Designing a minibinder against a Paracoccaceae tail terminator

The chemical problem here is fitting a helical binder to a mixed surface. The site on this tail terminator from Paracoccaceae is mostly strand, with some loop and helix, and it puts histidines, acids and exposed backbone beside hydrophobic side chains. A binder has to cover the greasy parts while giving the polar groups suitable partners.

The target sequence: MTHYRTAYRNAVKDAIAGDAAFGDFTFLPAWSQKIDPSQLPVFGVATPSEGSSRQGGDTVHRVTTVRVAMKVVEAGDIEAELDDLSFDIEALVLPVLEPLSHIVELNSTATSTEAGGERKTGTLVMDFSVTRFTDAGNAT

The starting 71-residue binder: SAQARLWRILAKIIYLLWLKVEEYKNDPKMRAVYVSMLFFMGALAEENRKRGKLSEEDYKQLMLPVRAGIN

This is the structural model for those sequences.
Amino acid sequence: MTHYRTAYRNAVKDAIAGDAAFGDFTFLPAWSQKIDPSQLPVFGVATPSEGSSRQGGDTVHRVTTVRVAMKVVEAGDIEAELDDLSFDIEALVLPVLEPLSHIVELNSTATSTEAGGERKTGTLVMDFSVTRFTDAGNAT
Amino acid sequence: SAQARLWRILAKIIYLLWLKVEEYKNDPKMRAVYVSMLFFMGALAEENRKRGKLSEEDYKQLMLPVRAGIN
């Protein structure tokens, strides 16, 4: 039996890792703010928060944040690279989360950049909102 | 697949109806309208399960928000 949040993370990880555009990305099972530049490019998938409320019929309404984080190094236009990555991620993630949920939405996209000598480091964080109902006290 | 598309359509409609039931929880007349619609969607999901168009697991998942809204 797999917890539904684990199923979300696995579906997203598999979609990204399986796509040719991300063939050189390393998946990090535990995301860290301090990542050795030699490890880049990297990505991680997390479910950092969930809102829940009890409903009638012993059911629970759950809205889970699924977070995709990426860190890359780019010699050219880092902002354009992050834009391209975000487009690809949105296109990959929404279809794999839809069958696991009643509704899924991209809630936010955040980027940051920092200069690191001749090449720039960019960070992309995308939060998806995934809605599911469960029986009370059930993880499926 | 056709089953996957059917499930996604029903799941989205059912959720939107459940949102309406919650929106009108203090308006008994309007709530009753959306509860009736939600009940019909539950019946539709059941018929599709009987006809083999939805798996037992997919049917059970669709029925959770139906139960949430009608109770």
């Amino acid at each position: 039996m797999t917890h539904y949040r684990t199923a979300y993370r696995n579906a997203v990880k598999d979609a990204i890792a399986g796509d040719a555009a991300f063939g050189d990305f390393t998946f990090l099972p535990a995301w860290s703010q301090k990542i050795d530049p030699s490890q880049l490019p990297v990505f991680g998938v997390a479910t950092p928060s969930e809102g829940s409320s009890r409903q009638g019929g012993d059911t629970v309404h759950r809205v889970t944040t699924v977070r995709v984080a990426m860190k890359v190094v780019e010699a050219g236009d880092i902002e354009a690279e992050l834009d391209d990555l975000s487009f690809d991620i949105e296109a990959l993630v929404l279809p794999v989360l839809e069958p696991l949920s009643h509704i899924v939405e991209l809630n936010s996209t955040a980027t940051s950049t920092e200069a690191g000598g001749e090449r720039k480091t960019g960070t992309l964080v995308m939060d998806f909102s995934v809605t599911r109902f469960t029986d009370a006290g059930n993880a499926t | 697949s056709a089953q996957a598309r059917l499930w996604r359509i029903l799941a989205k409609i059912i959720y939107l109806l459940w949102l309406k039931v919650e929106e009108y929880k203090n308006d008994p007349k309007m709530r009753a309208v959306y509860v009736s619609m939600l009940f019909f969607m539950g019946a539709l999901a059941e018929e599709n399960r009987k006809r083999g168009k939805l798996s037992e697991e997919d049917y059970k998942q669709l029925m959770l928000p139906v139960r949430a809204g009608i109770n």

The binder meets the target mainly through its first and third helices. Each round mutates the incumbent, the best design so far. Every structure, and every gain, loss or tie, is a computational estimate rather than a measurement.

Round 1. The thing to know about phenylalanine in place of Tyr15, with threonine in place of Ala68, is that it is predicted to weaken binding greatly. In the incumbent, Tyr15 on the first helix hydrogen-bonds to target His61 and lies against His102, Ile103, Thr131 and Phe133. Ala68, on the third, touches target Gln55 and Phe133. The variant cannot be placed reliably, and either the missing hydroxyl or the branched threonine could be responsible.

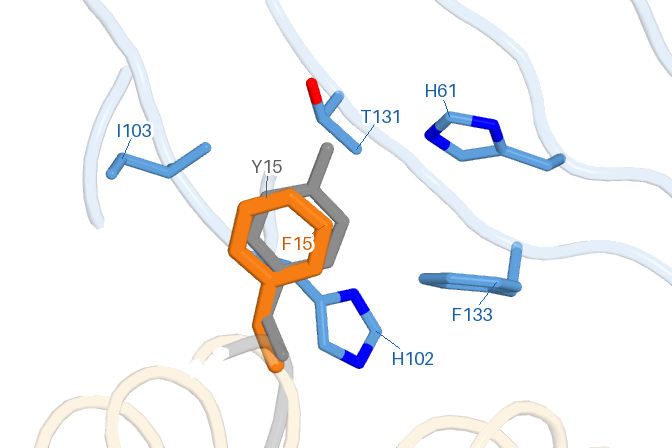
Phenylalanine in place of Tyr15 near target His61, His102 and Phe133, with the old side chain gray, the new one orange and target residues blue. Throughout, dashed lines are the polar contacts of just the one model drawn; the text goes by what most predictions agree on, which may be fewer bonds.

Round 2. Relative to the incumbent, phenylalanine in place of Tyr15 plus tyrosine in place of Trp18 seems to disfavor the modelled complex strongly. Trp18, on the first helix, normally covers target Gln55, His61 and Phe133. No dependable arrangement emerges, but shrinking that ring while removing the neighboring hydroxyl plausibly undermines both contacts with target His61.

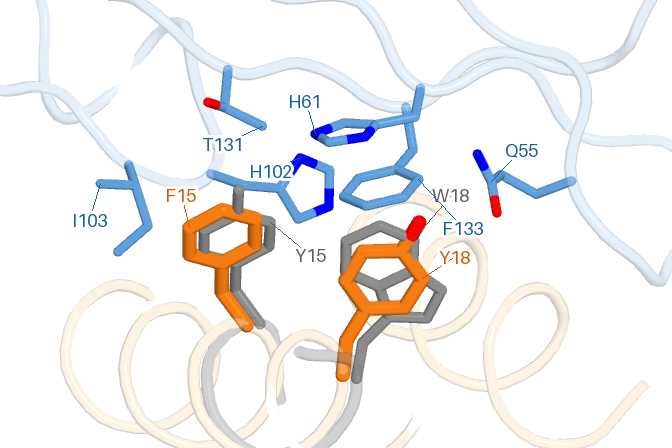
Phenylalanine in place of Tyr15 and tyrosine in place of Trp18, with target Gln55, His61 and Phe133.

Round 3. Binding-wise, the variant with isoleucine in place of Ala68 is predicted to be impaired. Its position on the target is uncertain, but this single mutation suggests that the space beside target Gln55 and Phe133 suits a methyl group better than a bulky branch.

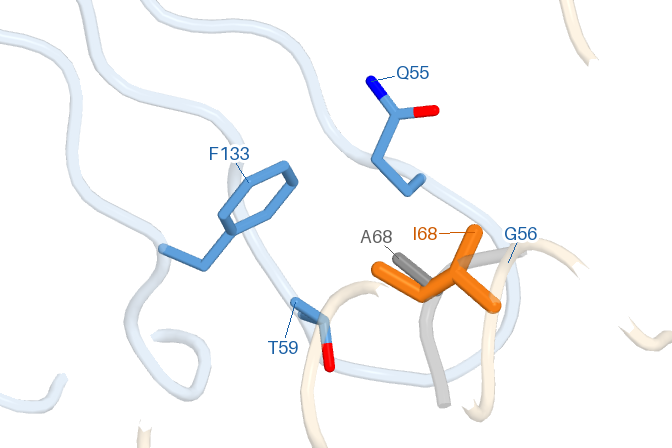
Isoleucine in place of Ala68, beside target Gln55, Thr59 and Phe133.

Round 4. What asparagine in place of Arg8 does to predicted binding is essentially nothing. Arg8, on the first helix, rests against target Glu98, whereas asparagine only grazes Glu98 and Pro99. Binder Lys12 picks up a salt bridge to Glu98, while binder Gln61 loses its backbone hydrogen bond to target His102. These changes may cancel, and the incumbent stays.

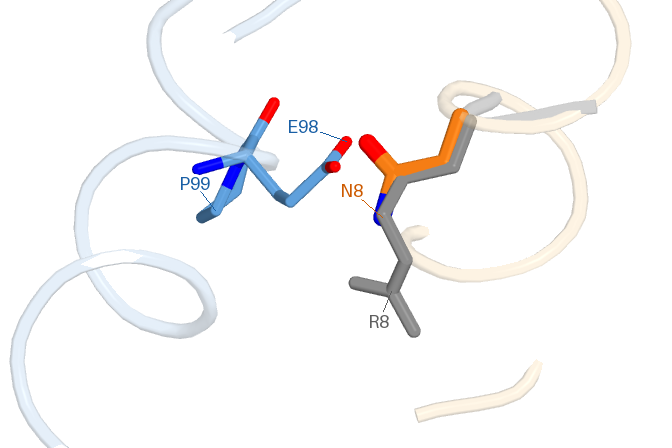
Asparagine in place of Arg8, near target Glu98 and Pro99.

Round 5. Introduced into the incumbent, arginine in place of Leu62 and histidine in place of Arg67 produce a predicted loss in binding. Both sit on the third helix. Leu62 hardly reaches target His102, but Arg67 forms a salt bridge with target Asp135, hydrogen-bonds to the Gly57 backbone and touches Thr59. A shorter, mostly neutral histidine would struggle to do all that, though with paired mutations and no trustworthy model this is a guess.

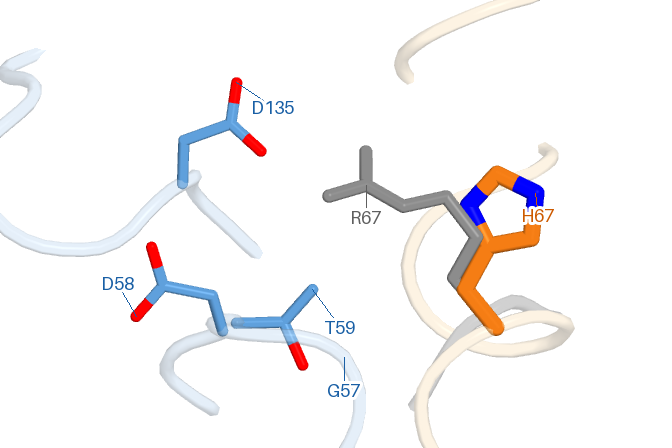
Histidine in place of Arg67, near target Gly57, Thr59 and Asp135.

Round 6. The thing to know about tyrosine in place of Trp18, with isoleucine in place of Pro65, is that it is expected to weaken the interaction. Pro65, on the third helix, nestles against target His102 and Phe133, so both mutations reshape the cover over Phe133. The resulting geometry is too uncertain to separate their effects.

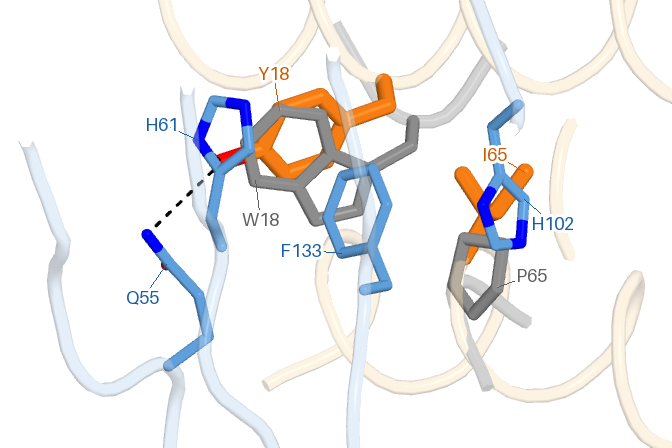
Tyrosine in place of Trp18 and isoleucine in place of Pro65, with target His61, His102 and Phe133.

Round 7. Relative to the incumbent, lysine in place of Ala68 seems to disfavor the predicted complex heavily. Again there is no reliable placement. As with isoleucine, I infer crowding near target Phe133, here with the added cost of a partly buried charge.

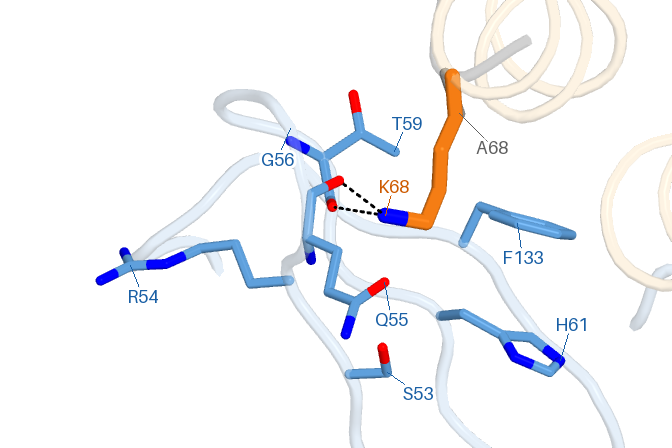
Lysine in place of Ala68, near target Gln55, Thr59 and Phe133.

Round 8. Binding-wise, the variant with tyrosine in place of Trp7 is predicted to be greatly improved. On the first helix, tryptophan simply leans on target Pro99 and Ser101. Tyrosine keeps the Pro99 contact and hydrogen-bonds to the Ser101 backbone, while binder Gln61 gains a hydrogen bond to target Arg132. A ring tipped with a hydroxyl appears well matched to a proline beside exposed backbone. Tyr7 is carried forward.

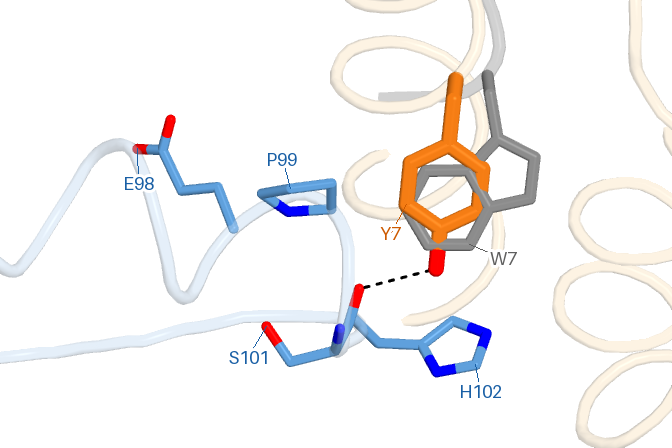
Tyrosine in place of Trp7, beside target Pro99 and Ser101.

Round 9. What glutamate in place of Ala11 and glutamine in place of Glu22 do to predicted binding is reduce it sharply. Ala11, on the first helix, sits against target His102. Glutamate keeps that contact and adds a hydrogen bond, but binder Tyr7 loses its hold on target Pro99 and Ser101, and binder Gln61 its backbone bond to His102. Position 22 only skims target Gln55 either way, so I suspect the larger residue at 11 displaces its neighbors.

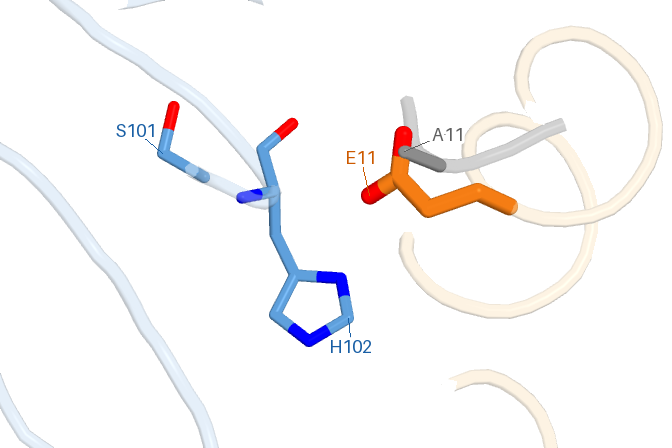
Glutamate in place of Ala11, near target Ser101 and His102.

Round 10. Introduced into the incumbent, which now carries Tyr7, lysine in place of Ala68 produces a large predicted loss in binding. Lysine hydrogen-bonds to the backbone of target Arg54 and Thr59, and binder Tyr15 and Gln61 gain contacts. However, binder Trp18 leaves target Gln55, Arg67 loses its bond to target Gly57, and Asn71 leaves target Gly56. Accommodating the long side chain apparently costs more than it earns.

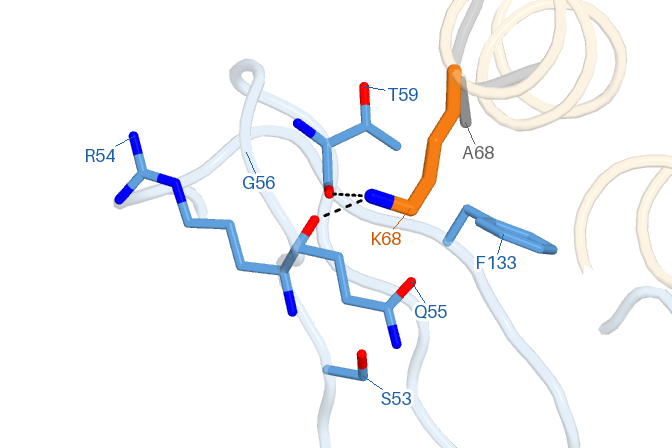
Lysine in place of Ala68, with target Arg54, Thr59 and Phe133.

Round 11. The thing to know about methionine in place of Ala11, with glutamine in place of Ala68, is that it is predicted to weaken binding severely. Both put long side chains where methyl groups meet target His102 and Phe133. Crowding is plausible, but no credible docked structure is available to confirm it.

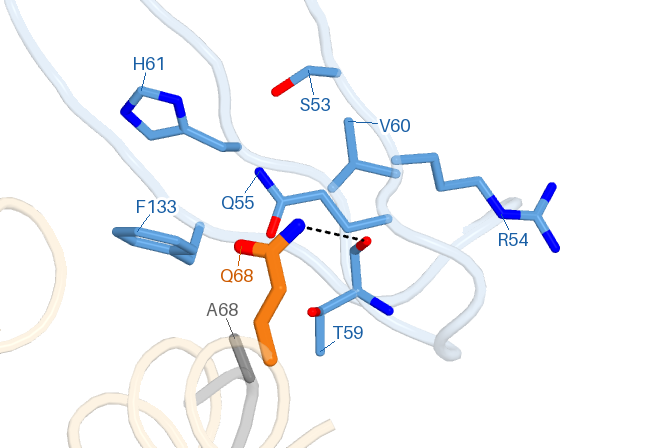
Glutamine in place of Ala68, near target Gln55, Thr59 and Phe133.

Round 12. Relative to the incumbent, isoleucine in place of Arg8 with alanine in place of Leu62 seems to favor the modelled complex. Arg8 has a salt bridge to target Glu98 in this background; isoleucine trades it for close contact with both Glu98 and Pro99. Position 62 remains marginal to target His102. Meanwhile binder Gln61 settles against target His102 and Arg132 and hydrogen-bonds to the Phe133 backbone. Neither mutation can be credited alone, and both are carried forward.

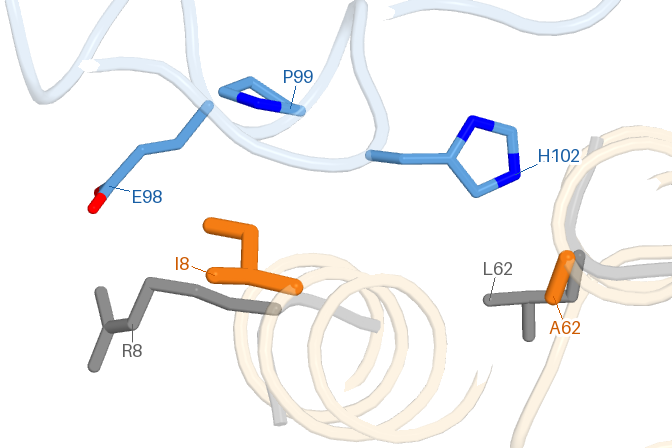
Isoleucine in place of Arg8 and alanine in place of Leu62, with target Glu98, Pro99 and His102.

Round 13. Binding-wise, the variant with glutamine in place of Arg67 is predicted to be impaired. Glutamine preserves the bond to the target Gly57 backbone and the Thr59 contact, but the salt bridge to Asp135 becomes an ordinary hydrogen bond. With so much else retained, the positive charge probably matters.

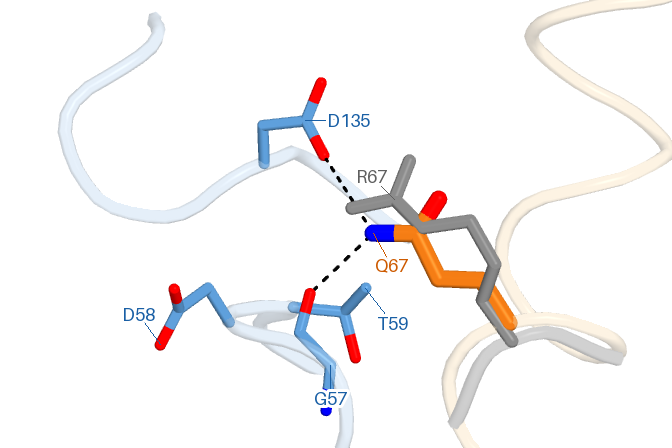
Glutamine in place of Arg67, near target Gly57, Thr59 and Asp135.

Round 14. What tyrosine in place of Ala11 and methionine in place of Pro65 do to computed binding is reduce it drastically. Tyrosine scarcely meets target His102, and methionine keeps Phe133 but loses His102. Binder Ala68 regains target Gln55, yet Tyr7 comes away from target Pro99 and Ser101, and Ile8 from target Glu98. This resembles round 9, suggesting that bulk at 11 pushes the first helix away, although methionine may contribute.

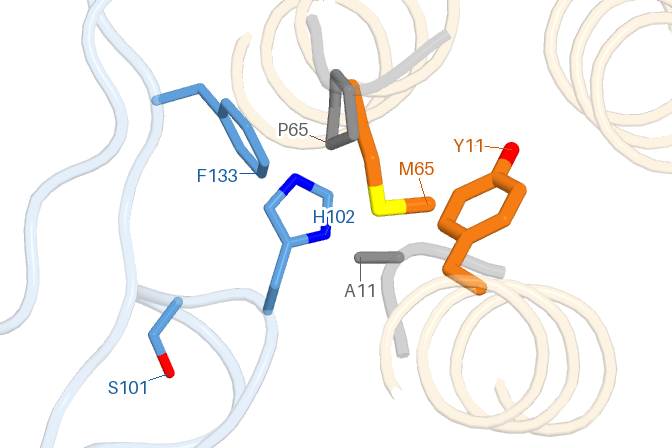
Tyrosine in place of Ala11 and methionine in place of Pro65, with target Ser101, His102 and Phe133.

Round 15. Introduced into the incumbent, asparagine in place of Ala62 and glycine in place of Ala68 produce a large predicted loss in binding. Position 62 still only brushes target His102. Glycine makes a backbone hydrogen bond with target Gly56 but gives up Phe133, and binder Gln61 loses the contacts gained in round 12. The missing methyl may matter, or a less stable third helix, since both replacements favor helices less than alanine does.

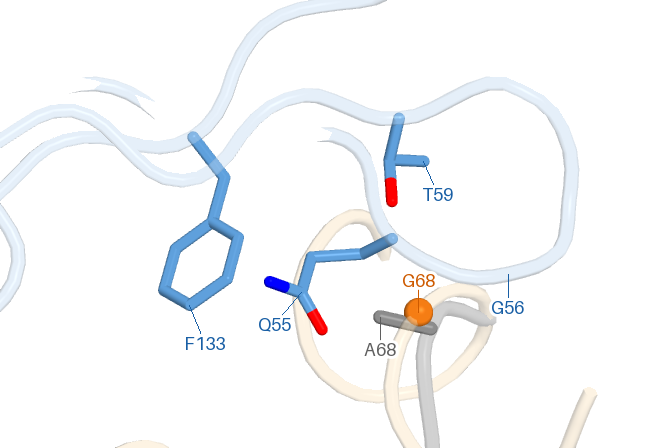
Glycine in place of Ala68, near target Gly56 and Phe133.

Round 16. The thing to know about histidine in place of Tyr15, with leucine in place of Gln61, is that it is predicted to weaken the interaction. Histidine retains target His102, Ile103 and Thr131 but loses His61 and Phe133. Leucine, on the third helix, keeps the backbone bond to target His102 and still touches Arg132, but cannot make glutamine's side-chain hydrogen bonds to Arg132 and the Phe133 backbone. Small contact gains at binder Leu64 and Ala68 apparently do not compensate.

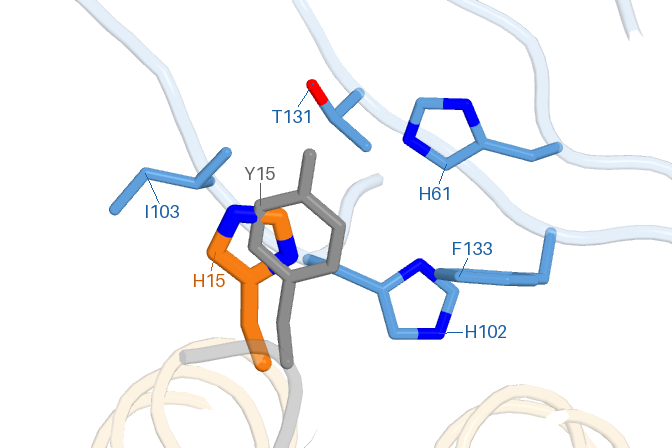
Histidine in place of Tyr15, with target His61, His102 and Phe133.

The best design is the one from round 12, with tyrosine in place of Trp7, isoleucine in place of Arg8 and alanine in place of Leu62. It is predicted to bind far better than the start, with a confidently modelled interface.

The final sequence: SAQARLYIILAKIIYLLWLKVEEYKNDPKMRAVYVSMLFFMGALAEENRKRGKLSEEDYKQAMLPVRAGIN

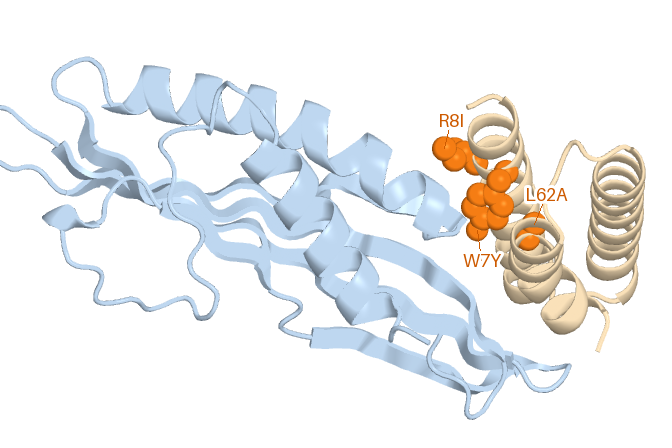
The whole final complex, with the target pale blue, the binder pale orange and side chains that differ from the start as orange spheres.

So what does this target want? The predictions favor covering its His102 and Phe133 with binder Tyr15, Trp18, Leu64 and Pro65, with the Tyr15 hydroxyl reaching target His61 and a polar Gln61 reaching target Arg132. The evidence for those binder residues comes only from contacts and paired mutations. At one edge, the predictions favor tyrosine at 7 for target Pro99 and the Ser101 backbone, and accept a hydrophobic residue at 8 alongside alanine at 62. At the other, they favor a positively charged arginine at 67 for target Asp135. They also favor alanine at 68 and, less certainly, at 11. Avoid bulk at those two positions, be wary of glycine at 68, and distrust a new hydrogen bond that costs the neighboring residues their contacts.